The target is a GntR family regulatory protein from Micromonospora, possibly a single domain of it.

Target sequence: MPIPPTMAELVDDHIRRIEEGEWSPGTQLPAAHVMADEYNVSLSTINRAWATLRKRGVLVGRPGRGVFVAER

Starting nanobody, numbered sequentially along the chain: QVQLQESGGGLVQAGGSLRLSCAASGSILRYYTNGWYRQAPGKQRELLASISSDGSTNYADSVKDRFTISRDNAKNTVYLQINSLKPEDTAVYYCNSERRLPSGRLLDYWGQGTQVTVSS

This is the structural model for those sequences.
Amino acid sequence: MPIPPTMAELVDDHIRRIEEGEWSPGTQLPAAHVMADEYNVSLSTINRAWATLRKRGVLVGRPGRGVFVAER
Amino acid sequence: QVQLQESGGGLVQAGGSLRLSCAASGSILRYYTNGWYRQAPGKQRELLASISSDGSTNYADSVKDRFTISRDNAKNTVYLQINSLKPEDTAVYYCNSERRLPSGRLLDYWGQGTQVTVSS
Repeated sequence: MPIPPTMAELVDDHIRRIEEGEWSPGTQLPAAHVMADEYNVSLSTINRAWATLRKRGVLVGRPGRGVFVAER
Repeated sequence: QVQLQESGGGLVQAGGSLRLSCAASGSILRYYTNGWYRQAPGKQRELLASISSDGSTNYADSVKDRFTISRDNAKNTVYLQINSLKPEDTAVYYCNSERRLPSGRLLDYWGQGTQVTVSS
């Protein structure tokens, strides 16, 4: 099992994956529990990383729809 | 939590072949480097083959002409075809999936292993 990433590593890795095209602008990210499983972190840790990314304009939440990569 | 599960090992006569499979419980294989390793009792684990996210493959010289790694992203599974088996190929075979974080640190997963036993 991998050593869990730090918050900084989670934020930076999300940004890099978006920059590398894994998730395109305007598309929905995998569910938070899926991401928690991949990184070996808690759901609350993912939610905190995503809150940081929303504050930076990288992600956007859409009520009832989920979390999306921000448009350009 | 993501898990890797190897299968396809067993007892085989020298000169025989096996196809090992490594199934992931999550969709992690497409963007990861996947590898096959083996470890015989009292020996160090050795890398046999790897396949990068772009499909590039690498092989250890000792197995280059006999082993073939492949990946099926739709099935989230990595394979190792092992041909012309010799008694010295007897070992536990492990699959691995890894990705390097921007920090340089490795995010990696390992299977529990599958035994391959080659009789003379």

None of these binders has been made or tested, and all structures and binding effects are predictions.

## Variant 1: I28D/P102V

The binder's I28, in CDR1, rests against target E38, and its P102, in CDR3, against target D12, D13 and R16. Following I28D/P102V, the target is predicted to be bound far worse than by the starting design. No reliable pose emerges. Aspartate may be repelled by E38, and losing proline may loosen CDR3.

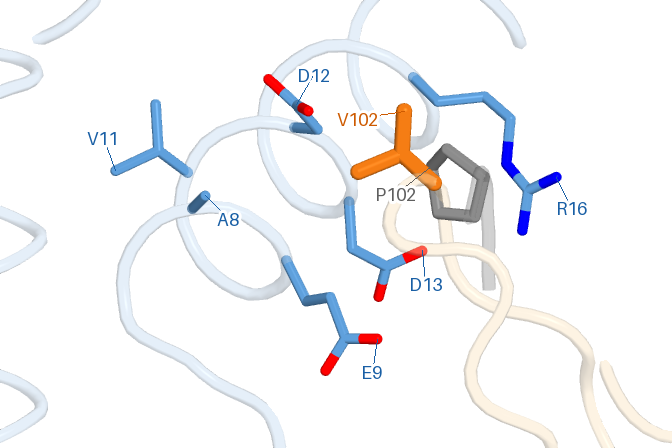
P102V overlaid on the earlier pose near target D12, D13 and R16, with the old side chain gray, the new one orange and target residues blue. In every panel, a dashed line is a polar contact in that particular model; some don't hold up in repeat predictions, and the text doesn't count them.

## Variant 2: L29F/Y31G/P102R

In CDR1, L29 has no lasting target contact and Y31 touches target E22; P102 lies against target D12, D13 and R16. With these replacements, the nanobody is expected to bind more strongly, and it becomes the current lead.

R102 forms salt bridges with target D12 and E19 and a hydrogen bond to the D12 backbone, although it lies against the like-charged R16. F29 and G31 make no lasting contact. Binder R30 now touches target E22, while binder I28 and R99 lose their contacts with target E38. Arginine's reach to the acidic helix face plausibly explains the gain, but the CDR1 changes may contribute.

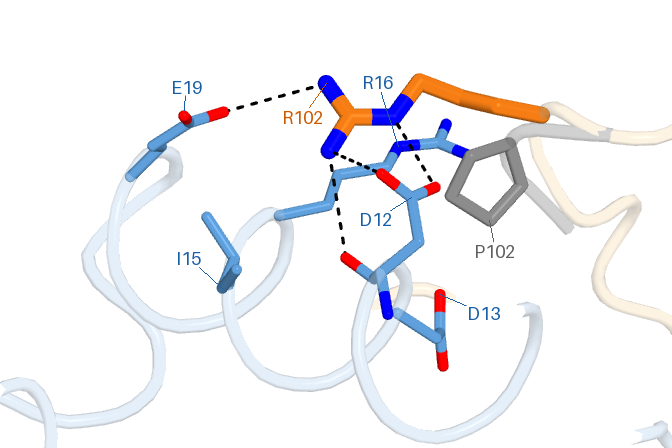
P102R beside target D12, R16 and E19.

## Variant 3: S27Y/R99E/D108I

Binder S27 grazes target R17, V34 and E38, and binder D108 grazes target P2. In CDR3, R99 forms salt bridges with target D13 and E20, close to R16 and R17. After these replacements, the modelled hold is far looser than the current lead's. The pose is uncertain. Reversing the charge at 99 probably turns attraction to the target's carboxylates into repulsion.

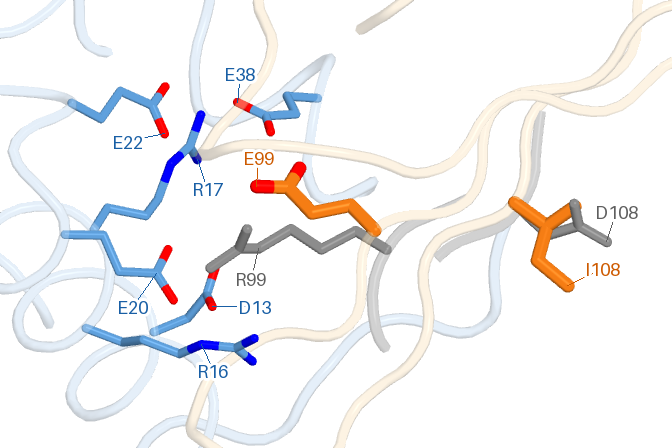
R99E/D108I overlaid on the earlier pose near target D13, R16, R17 and E20.

## Variant 4: R30S/R102V

Binder R30 hydrogen-bonds to the backbone of target G21 and E22, and R102 pairs with target D12 and E19. The model suggests that R30S/R102V greatly diminishes binding. It finds no dependable pose. Valine has neither the charge nor the length to pair with those acids, a likely cost, though R30S is not tested separately.

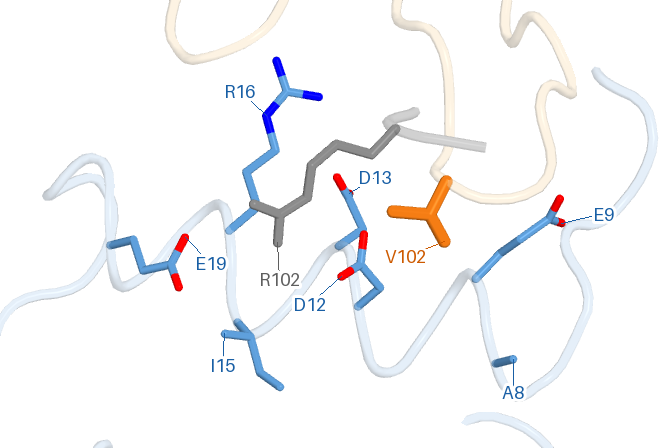
R102V overlaid on the earlier pose near target D12, R16 and E19.

## Variant 5: R102V/Y109F

Binder R102 bridges target D12 and E19, while Y109, in CDR3, touches target P2 and hydrogen-bonds to the E38 backbone. The target is predicted to be bound far worse by this variant than by the current lead. The nanobody docks differently, with V102 against target P5, D13 and Y39, and F109 without lasting contact. Removing polar anchors at both positions may release the original pose.

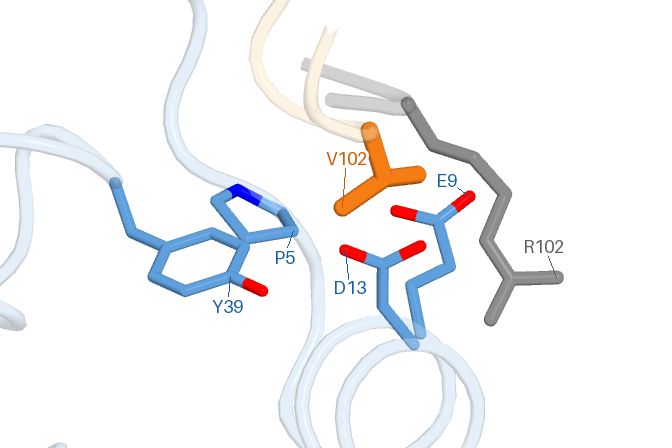
R102V near target P5, D13 and Y39, with the old binder overlaid on the new pose.

## Variant 6: R30E/S103A

Binder R30 hydrogen-bonds to the backbone of target G21 and E22, and S103, in CDR3, to target E9. Following R30E/S103A, the nanobody is expected to bind much more weakly. E30 still touches target E22 and A103 still touches E9, but their hydrogen bonds are gone. Placing acid against acid and removing the serine hydroxyl could each be costly.

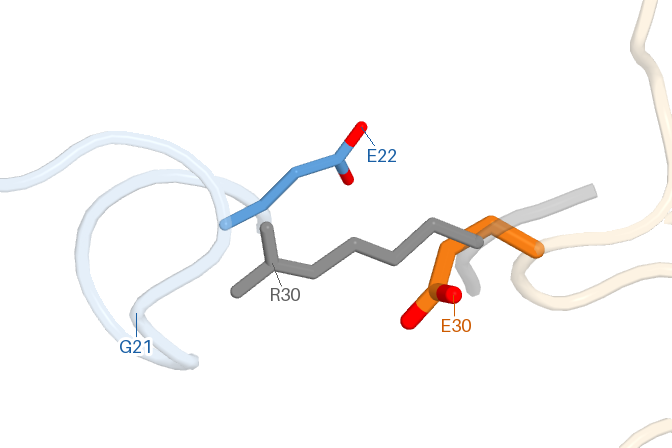
R30E beside target G21 and E22.

## Variant 7: R99P/R105K/D108N

In the binder's CDR3, R99 pairs with target D13 and E20, R105 pairs with E9 and lies against P5, and D108 skims P2. After these replacements, the computed hold is far looser than the current lead's. No placement is trustworthy. Lysine keeps the charge at 105, so proline, which removes salt bridges and constrains the backbone, seems the likelier cause.

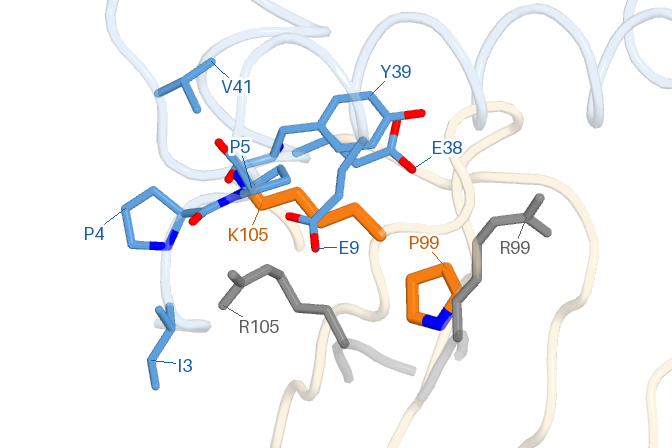
R105K/R99P overlaid on the earlier pose near target P5, E9 and E38.

## Variant 8: L101A/L107F

In CDR3, L101 sits against target D13, and L107 against target P2 and Y39. According to the model, this pair likely reduces binding sharply. The pose is unresolved. Alanine may leave a gap, and the rigid phenyl ring may fit poorly between P2 and Y39.

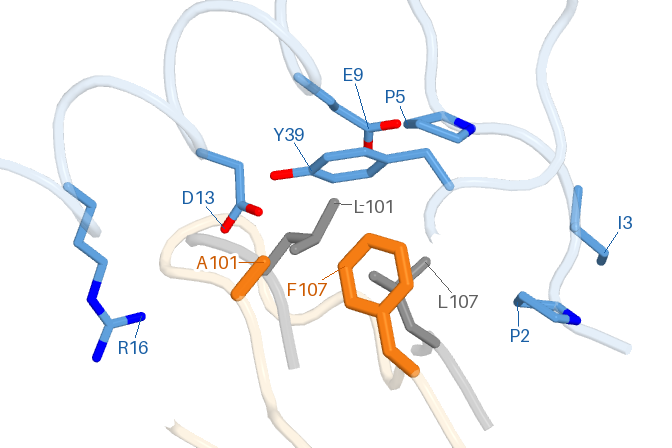
L107F/L101A with target P2, D13 and Y39.

## Variant 9: R30S/Y32L

In CDR1, R30 bonds to the backbone of target G21 and E22, and Y32 lies against target E38 and hydrogen-bonds to it. Following R30S/Y32L, the target is expected to be bound far worse than by the current lead. S30 only brushes target E22, L32 has no lasting contact, and binder R99 trades target D13 for E38. Leucine cannot supply tyrosine's hydrogen bond, which may unsettle the neighboring CDR3.

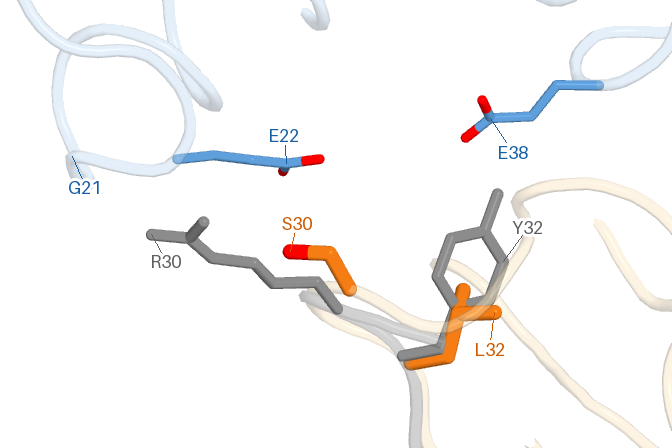
R30S/Y32L with target G21, E22 and E38.

## Variant 10: R30S/R99L/L107Y

Binder R30 bonds to the backbone of target G21 and E22, R99 pairs with target D13 and E20, and L107 contacts target P2 and Y39. This variant is predicted to bind much more weakly. It has no convincing pose. Lost charge at 99 and extra bulk at 107 are both plausible causes.

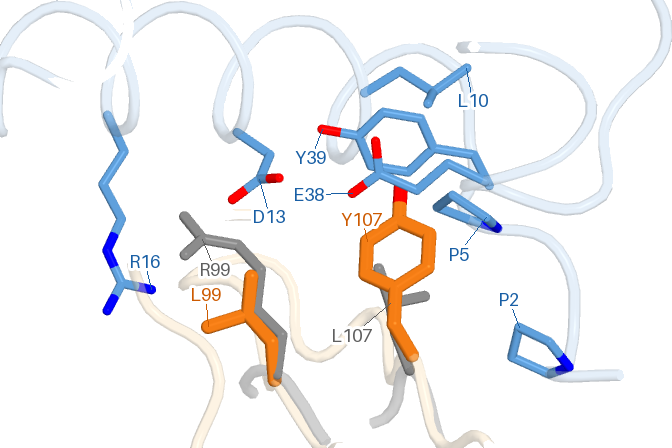
L107Y/R99L overlaid on the earlier pose near target P2, D13 and Y39.

## Variant 11: R30N/Y109W

Binder R30 bonds to the backbone of target G21 and E22, and Y109 touches target P2 and bonds to the E38 backbone. After R30N/Y109W, the nanobody is modelled to hold the target more tightly than the current lead. It takes over as lead, with both replacements added to L29F/Y31G/P102R.

W109 keeps the backbone hydrogen bond and spreads across target M1, P2 and E38, and binder R99 regains its salt bridge with target E38. The indole probably helps by offering a broader surface while remaining a hydrogen-bond donor, though the pair is only tested together. N30 makes no lasting contact, suggesting that R30's bonds are dispensable and that the accompanying replacements matter more in variants 4, 9 and 10.

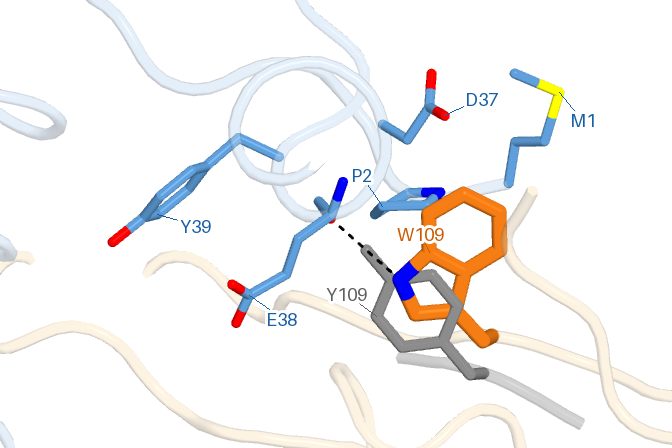
Y109W beside target M1, P2 and E38.

## Variant 12: R102K/R105T/D108W

Binder R102 pairs with target D12 and E19, R105 pairs with target E9, and D108 grazes target M1 and P2. The model indicates that these replacements greatly diminish binding. No firm pose is found. Threonine cannot form the E9 salt bridge, lysine may reproduce arginine's bonding poorly, and tryptophan may crowd the target's N-terminus.

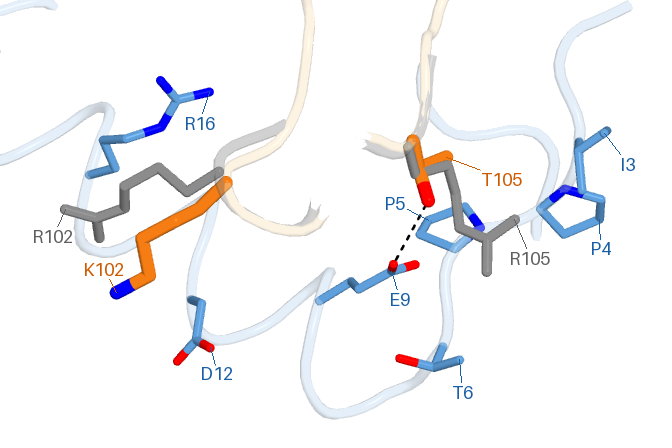
R105T/R102K with target P5, E9, D12 and R16.

## Variant 13: S27K/R99Y

Binder S27 lightly touches target V34 and E38, while R99 now bridges target D13 and E38. Following S27K/R99Y, the target is predicted to be bound far worse than by the current lead. The docking is uncertain. A neutral ring presumably cannot replace a cation between these acids.

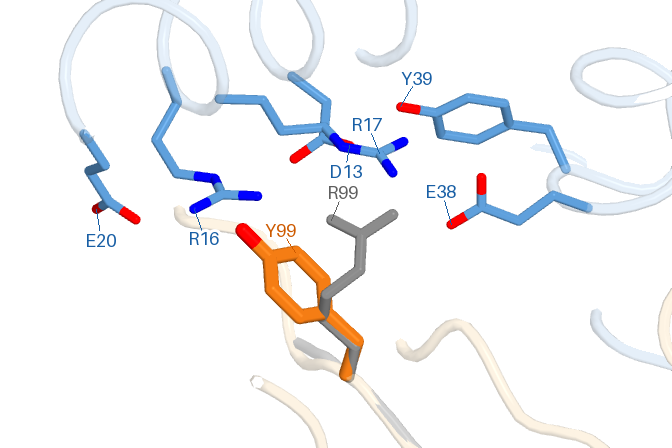
R99Y overlaid on the earlier pose near target D13, R16, R17 and E38.

## Variant 14: Y32E/R99F

Binder Y32 hydrogen-bonds to target E38, and R99 pairs with target E38 and D13. With Y32E/R99F, the nanobody is expected to bind much more weakly. The model settles on no reliable pose. Target E38 would lose these polar partners and face another carboxylate, which probably explains the drop.

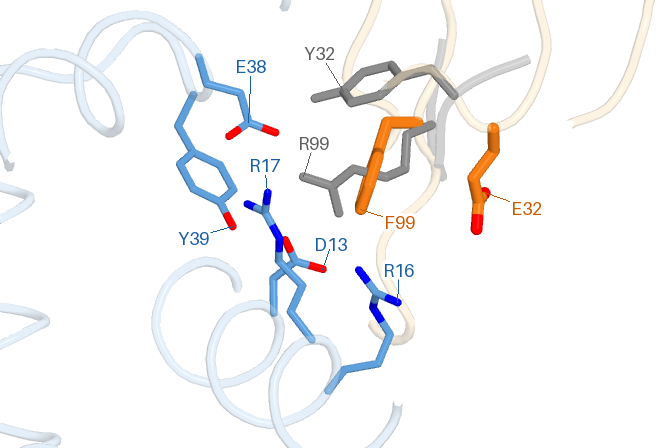
R99F/Y32E overlaid on the earlier pose near target D13 and E38.

## Variant 15: S27E/R105N

Binder S27 skims target V34 and E38, and R105 lies against target P5 and forms a salt bridge with E9. After S27E/R105N, the predicted hold is far looser than the current lead's. N105 hydrogen-bonds to target E9 but no longer reaches P5, and E27 has no lasting contact. A short neutral amide seems a poor substitute for arginine, although added negative charge near target E38 may also hurt.

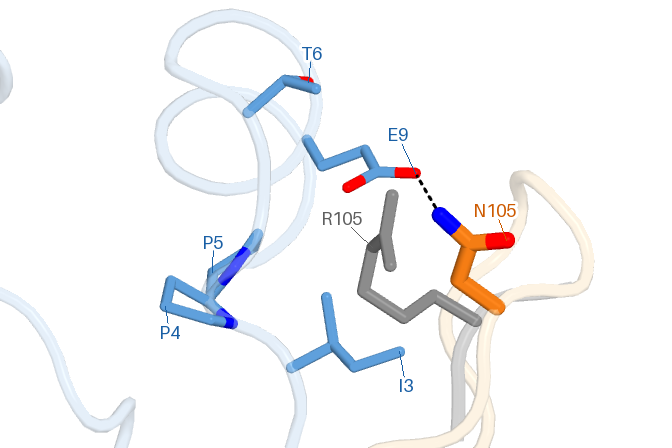
R105N beside target P5 and E9.

## Variant 16: S27K/S103H

Binder S27 brushes target V34 and E38, and S103 hydrogen-bonds to target E9. By the model's estimate, S27K/S103H diminishes binding, though less severely than the other rejected variants. K27 finds no lasting partner, and H103 leaves target E9 and only grazes D12. Histidine may be too large to take serine's bonding position.

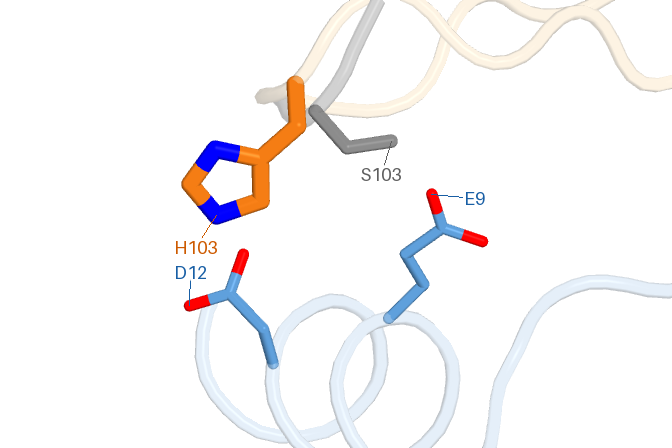
S103H with target E9 and D12.

## Variant 17: L101A/L107N

Binder L101 rests on target D13, and L107 on target P2 and Y39. Following L101A/L107N, the target is expected to be bound far worse than by the current lead. No credible pose results. Both replacements remove nonpolar surface, but variant 8 shares L101A, so that change alone could account for both outcomes.

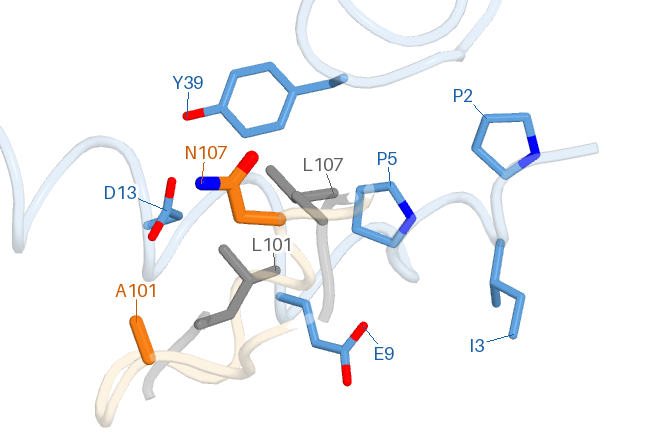
L107N/L101A with target P2, D13 and Y39.

## What the target favors

The best design is variant 11, carrying L29F/R30N/Y31G/P102R/Y109W. It has a confidently modelled interface and is predicted to bind far better than the starting nanobody.

Final sequence: QVQLQESGGGLVQAGGSLRLSCAASGSIFNGYTNGWYRQAPGKQRELLASISSDGSTNYADSVKDRFTISRDNAKNTVYLQINSLKPEDTAVYYCNSERRLRSGRLLDWWGQGTQVTVSS

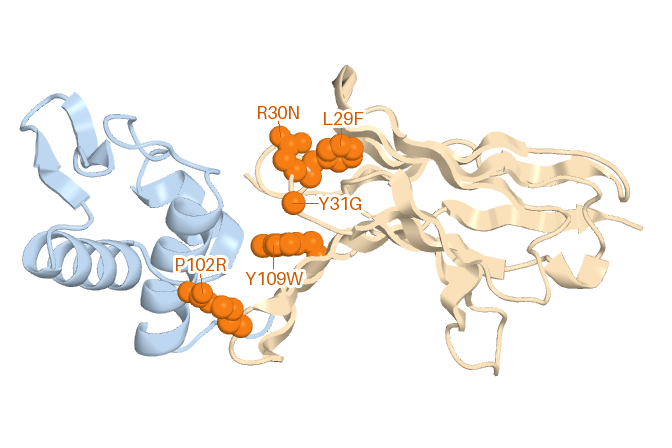
The final complex, with the target pale blue, the binder pale orange and side chains that differ from the start as orange spheres.

The predictions favor a CDR3 that meets the target's acidic surface with arginines: R99 for target D13 and E38, R102 for D12 and E19, and R105 for E9. They also favor hydrogen-bond donors at binder 32 and 103, a tyrosine for target E38 and a small serine for E9. For packing, they favor leucine at binder 101 against target D13, leucine at 107 against P2 and Y39, and a broad aromatic donor, tryptophan, at 109 over M1, P2 and E38. Binder positions 29 to 31 appear not to need direct contact.

Since every variant combines replacements, these individual preferences remain inferences. Taken together, they argue against adding acids to CDR1 near target E22 or E38, replacing the CDR3 arginines, trimming or swapping the leucines, and removing the donors at binder 32, 103 and 109.